# A minibinder at the surface of Skunavirus NusG

Target, the transcription termination/antitermination factor NusG from Skunavirus, possibly a single domain of it: MSEKWYVIKVGEEVKKTHYLTDNFVVRKHYDYFDKRIADSENIIILTTPSKEIAESTKRALDEQLRKQSY

Starting design, a minibinder of 89 residues: MSEKEKKKKKREKILKKYLKKILKTTDPKEKLKLTRKAAKEVLKYEKNPNEILKSFVEQYIKVSGGKYSKKELSRALFVFFMILQDLLS

This is the structural model for those sequences.
């Protein structure tokens, strides 16, 4: 299997320094990117070969977070 | 010089131009705007994300004069890649 997809929890500092409003993002694996995420505050919370699973997981996490912030 | 090498030099020049501005600004909205513009322009000369990301890191190190933290570089790269992938999808 050559394709991997990630759901990533976006770190709080990058939200502040770069005006990001996303809490979770779906990203495709690229070799160069993986080497750099270990140096960041962003956390891979799911790895899957399925883009669809990654995207539905992100949507569910966003919805759960919105309910909590009420 | 090959067409590939000419395109590589163009993306390096683009990334250098934008990174000089990005590293100077403290406004998060302006950082995001500049990062988006850099991604849009570099995609005119390369579509392979690994090559683009490699050039981004190389130019970041050069423009900073080697004065950067790993966390700062990783945050900048994370944002650039988010935008790059969105533009490619």

At the outset, binder helix 4 lay across a nonpolar patch formed by the target's I8, V10, L20, V25 and F33, bordered by its charged E13, R27 and E41. Helix 2 met the target's K16 to Y19, and helix 3 met the target loop bearing Y30 and Y32. All structures and binding outcomes here were computed, and none was measured.

## Helices 3 and 4 against the target's loops and strands

The first mutant, R75M, was predicted to hold the target about as tightly as the starting design, which remained the running best. Methionine kept the arginine's packing against target E13 and V14 but gave up its salt bridge to target E41. Binder K71 paired with both glutamates, perhaps compensating, while binder M82 and D86 lost their contacts with target R27.

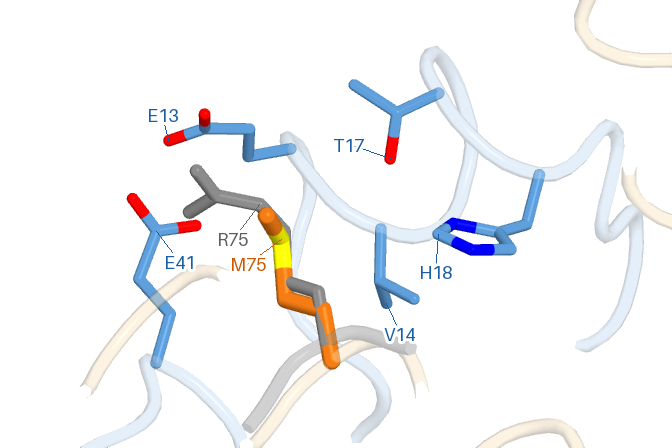
R75M beside target E13, V14 and E41, with the old side chain gray, the new one orange and target residues blue. Here and below, any dashes link polar atoms that lie close in one sampled model; the text follows the consensus of the predictions, so the two can differ.

Next to the running best, the N50D mutant was predicted to bind about equally well, and it was not kept. In helix 3, aspartate still touched target Y30 but lost the hydrogen bond to the backbone of target Y32, consistent with its lack of an amide donor. That bond appeared dispensable.

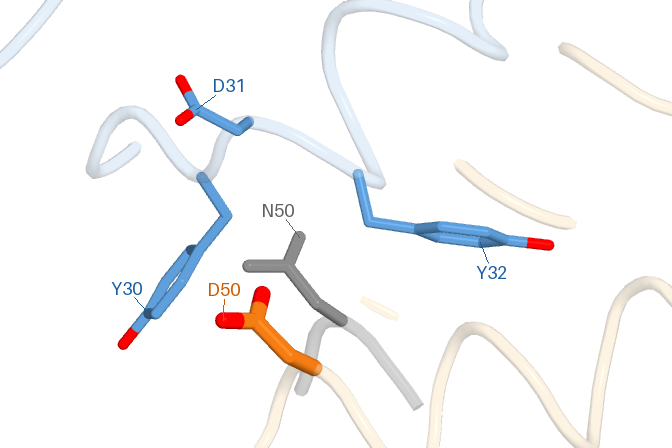
N50D with target Y30, D31 and Y32.

According to the model, M82A+Q85W likely diminished binding. In helix 4, M82 had rested on target L20, V25 and R27, and Q85 had hydrogen-bonded to the target backbone at V26 and K28. The mutant could not be placed reliably, so lost packing and added bulk were both possible causes.

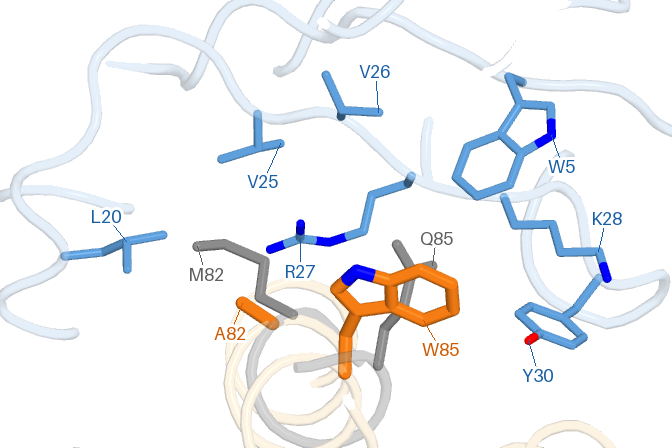
M82A+Q85W with target L20 and V25 to K28.

With V57T, the modelled association seemed to hold. Threonine, similar in shape to valine, preserved this helix 3 contact with target Y32 and added a hydrogen bond to it. The bond brought no evident gain, and valine stayed.

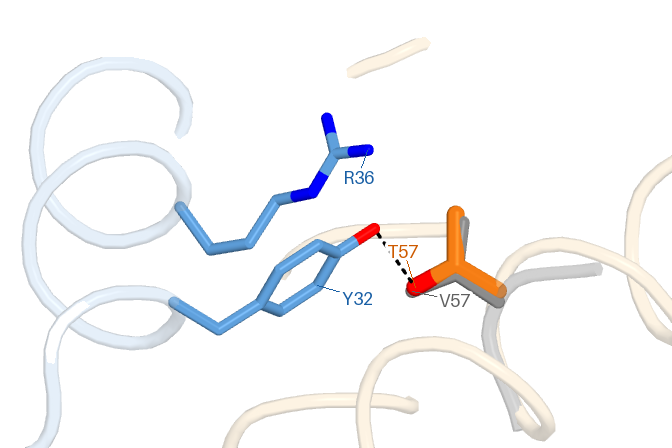
V57T with target Y32 and R36.

L53F likewise left the binder gripping much as before in the prediction. The larger ring reached from helix 3 to target Y30 as well as Y32, but the broader aromatic contact did not displace the running best.

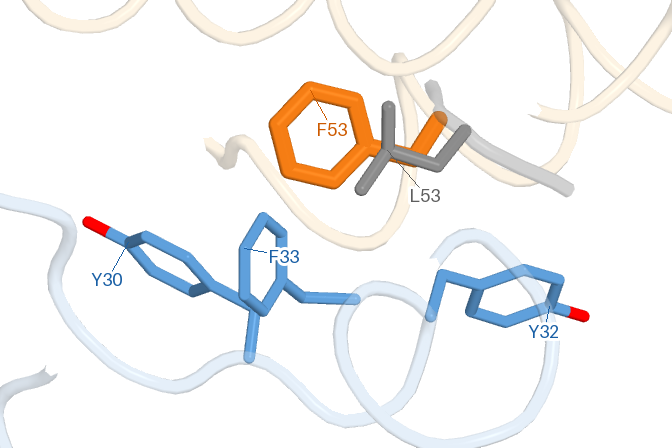
L53F with target Y30, Y32 and F33.

## The middle of helix 4 and the helix 2 edge

Compared with the running best, the F78H mutant was predicted to bind worse. F78 had sat among target I8, V10, F33 and N42. No dependable structure emerged for the mutant, but a polar imidazole was plausibly a poor match for these mostly nonpolar neighbours.

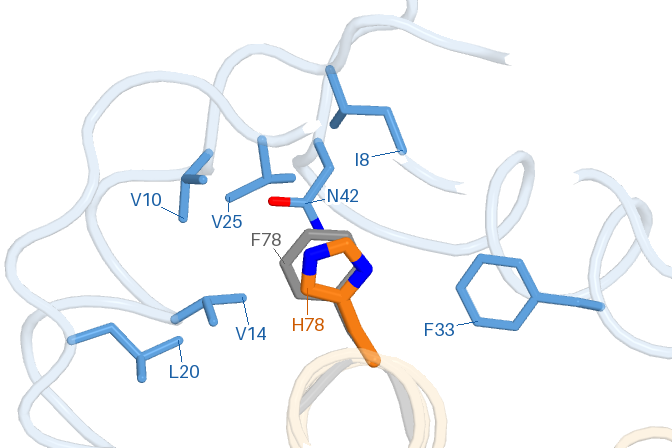
F78H with target I8, V10, F33 and N42.

The model indicated that A76Y+F78Y likely diminished binding greatly. Binder A76 had only grazed target H18, and the mutations put a large ring there while adding a hydroxyl at position 78. The bound arrangement was uncertain, and this mutant alone could not apportion the loss.

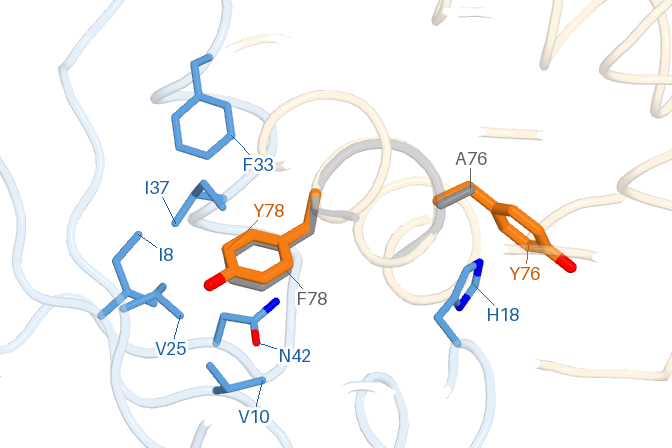
A76Y+F78Y with target I8, V10, H18 and N42.

With K29R, in helix 2, the computed association appeared unchanged. Arginine lay against target Y19 as lysine had, and also hydrogen-bonded to it. As at position 57, an extra bond to a tyrosine made no clear difference, and the mutation was dropped.

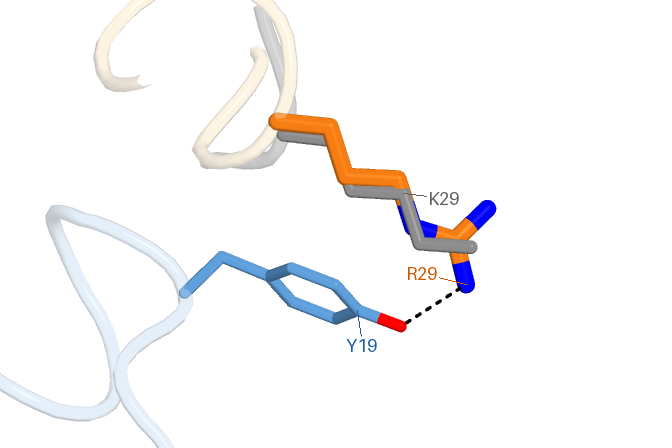
K29R with target Y19.

R75V+A76V loosened the binder's predicted hold. V75 still touched target E13 and V14 but could not pair with target E41, and V76, like the alanine, hardly reached target H18. Binder K71 took up the bridge to E41, and bonds to target R27 were lost. Much the same had happened harmlessly with R75M, so the contacts did not explain the decline. Valine's modest helix propensity may have contributed.

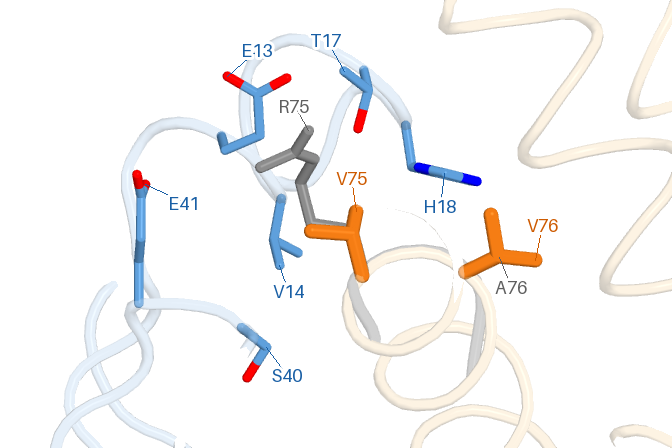
R75V+A76V with target E13, V14, H18 and E41.

Set against the running best, F78Y alone bound worse in the model. Tyrosine kept the contact with target N42 but lost those with I8, V10 and F33, suggesting that the patch accommodated a hydroxyl poorly. The loss was smaller than with A76Y+F78Y, implying that A76Y had added harm in that pair.

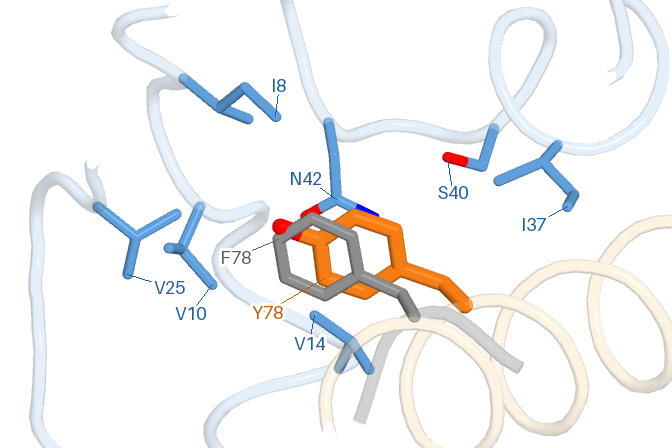
F78Y with target I8, V10 and N42.

By the prediction, P28T likely weakened binding. The proline in helix 2 had fitted against target K16, T17, H18 and Y19, where a target helix gives way to a loop. The mutant yielded no trustworthy placement from which to read new contacts.

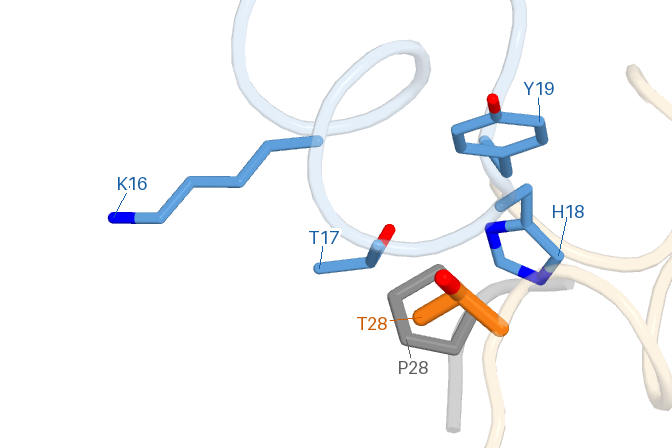
P28T with target K16 to Y19.

With P28Q, the modelled association also seemed to deteriorate, again without a reliable structure. Since both a short and a long polar side chain fell behind, the site probably favored proline's compact ring or the backbone shape it imposed.

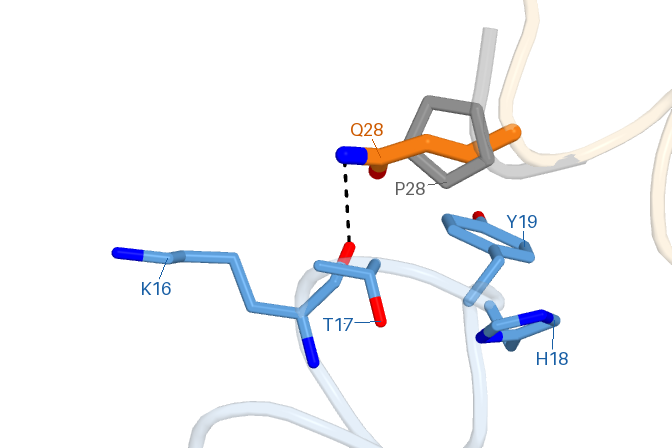
P28Q with target K16 to Y19.

R75K made the binder cling less tightly in the prediction. Lysine kept the packing against target E13 and V14, but its salt bridge went to E13 instead of E41. Unlike in R75M, binder K71 gained no replacement bridge, which may have mattered. Positive charge alone was apparently insufficient, and the starting design was still the running best.

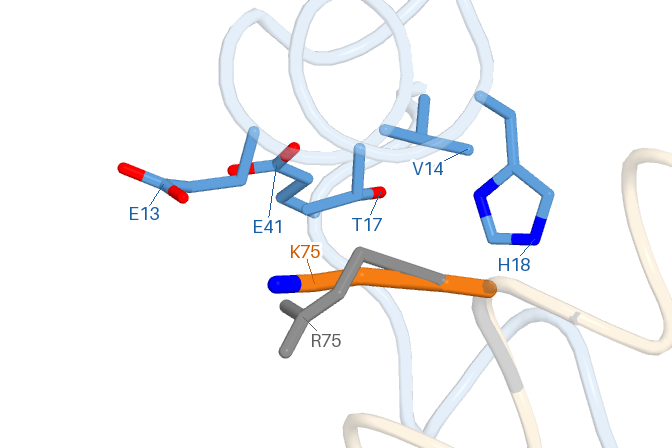
R75K with target E13, V14 and E41.

## Helix 4 along target R27 to I37

Next to the running best, the F81N mutant was predicted to bind better, and it took over that role. Phenylalanine had contacted target R27, Y30 and F33, whereas asparagine retained only F33. Meanwhile binder F78 reached target V25, and binder Q85 reached target Y30. Removing a bulky ring from this partly polar spot may have let its neighbours settle.

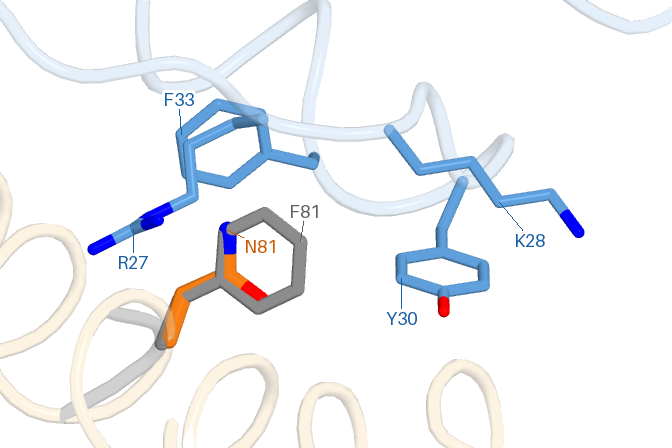
F81N with target R27, Y30 and F33.

From what the model showed, adding L77F likely enhanced binding, and it too was carried forward. Leucine had leaned on target R36, while phenylalanine lay against target Y30, Y32 and I37, plausibly better partners for a nonpolar side chain. Binder L73 picked up the R36 contact, and binder M82 gained one with target V25.

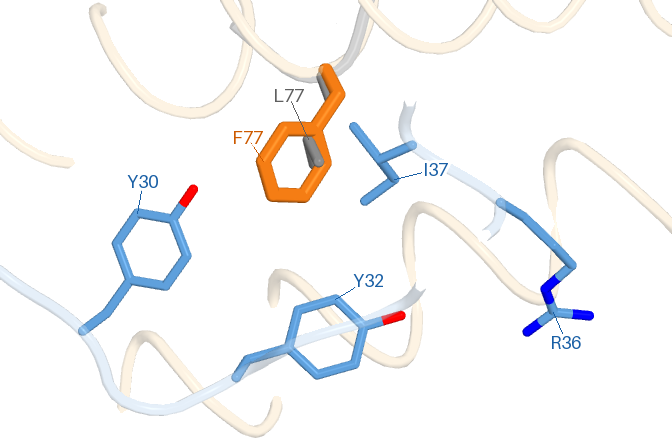
L77F with target Y30, Y32, R36 and I37.

With N81E+Q85S, the predicted association seemed to improve greatly, giving a new running best. Binder N81 had by then only brushed target R27 and Y30, but glutamate packed against both and formed a salt bridge with R27. Serine kept the glutamine's contact with target R27 and its hydrogen bond to the backbone of target K28, and also touched Y30. The new charge pair was an attractive explanation, although neither mutation was tested alone.

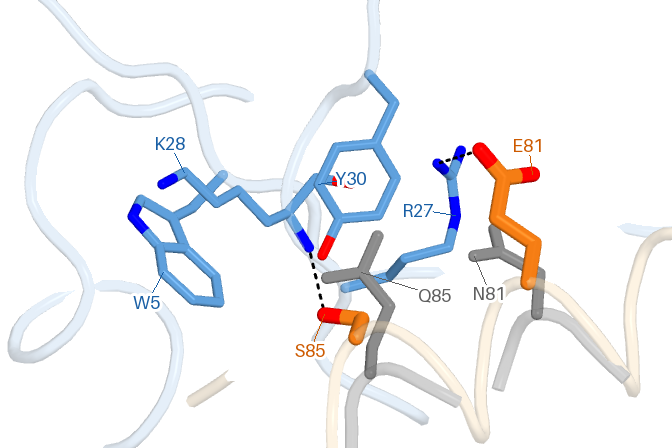
N81E+Q85S with target R27, K28 and Y30.

## Around target H18, L20 and Y30

L32I+E81S made the binder stick less tightly in the model. In helix 2, isoleucine kept leucine's contact with target L20 and added H18. S81 hydrogen-bonded to target R27 but lacked the glutamate's salt bridge and packing. This fitted a role for the charge pair, though L32I could have shared the blame.

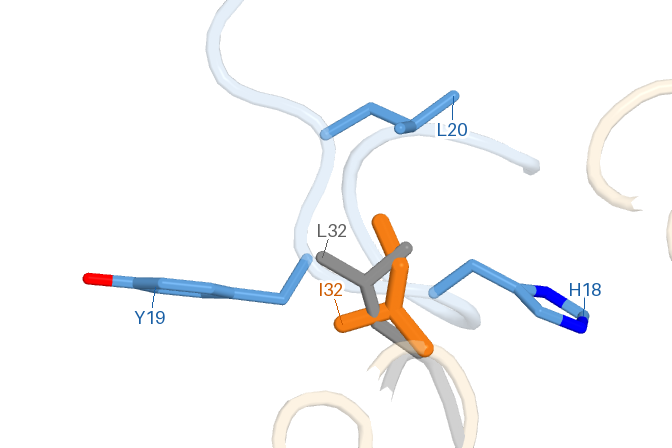
L32I with target H18, Y19 and L20.

Beside the running best, the L88W mutant was predicted to bind far worse. Near the end of helix 4, both side chains scarcely met target Y30, so local contacts offered no explanation. Farther off, amid other shifts, binder N50 lost its hold on target D31 and binder V57 left target Y32 for I37, hinting at an indirect effect on helix 3.

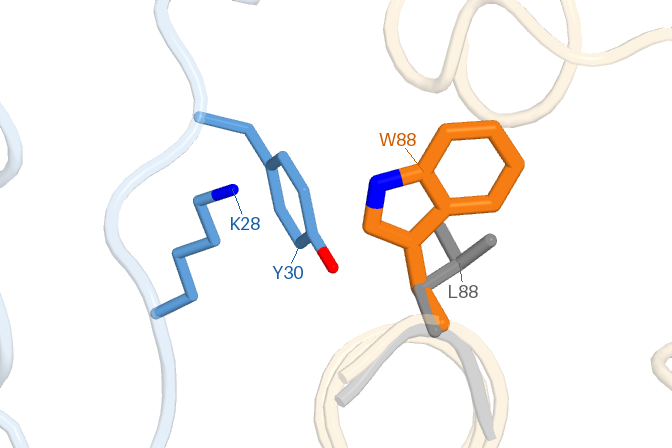
L88W with target K28 and Y30.

The calculation suggested that V79H likely reduced binding. Histidine retained this helix 4 position's contacts with target H18 and L20 and added a hydrogen bond to the H18 backbone. However, binder L32 parted from target L20, and binder S74 from target I37. The larger, more polar ring may have disturbed the surrounding fit.

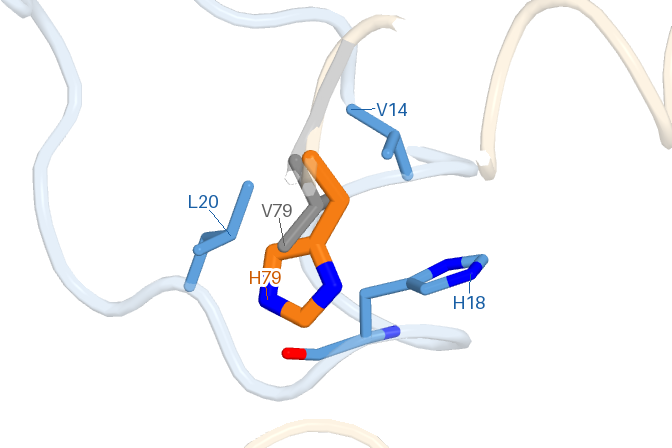
V79H with target V14, H18 and L20.

## The interface as a whole

The overall best design differed from the start by L77F+F81E+Q85S and was predicted to bind far better, with a confidently modelled interface.

Its sequence: MSEKEKKKKKREKILKKYLKKILKTTDPKEKLKLTRKAAKEVLKYEKNPNEILKSFVEQYIKVSGGKYSKKELSRAFFVFEMILSDLLS

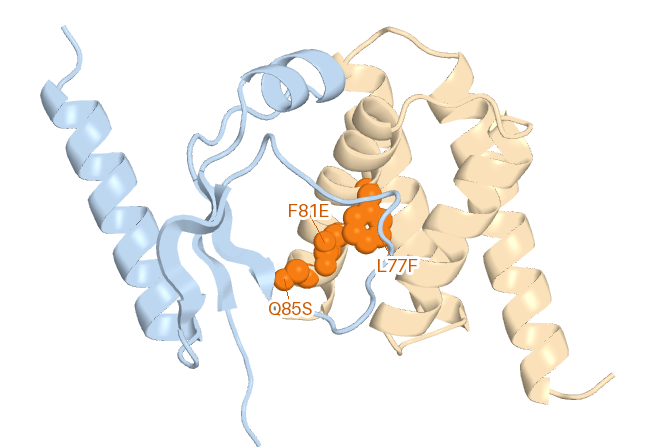
The final complex, with the target pale blue, the binder pale orange and side chains that differ from the start as orange spheres.

The predictions favored a binder whose helix 4 carried most of the interface. Its nonpolar face did best with phenylalanine at 78 against target I8 and V14, phenylalanine at 77 against target Y32 and I37, and a compact valine at 79, with M82 retained over target L20 and V25. Beside target R27 and K28, they favored glutamate at 81 together with a small hydrogen-bonding serine at 85. On helix 2, proline was preferred at 28, while helix 4 position 75 accepted arginine or methionine.

Conservative mutations at binder positions 29, 50, 53 and 57 were tolerated without predicted gain. The predictions argued against polar rings at 78 or 79, threonine or glutamine at 28, lysine at 75, tryptophan at 88 and probably tyrosine at 76, as well as the pairs M82A+Q85W, R75V+A76V and L32I+E81S.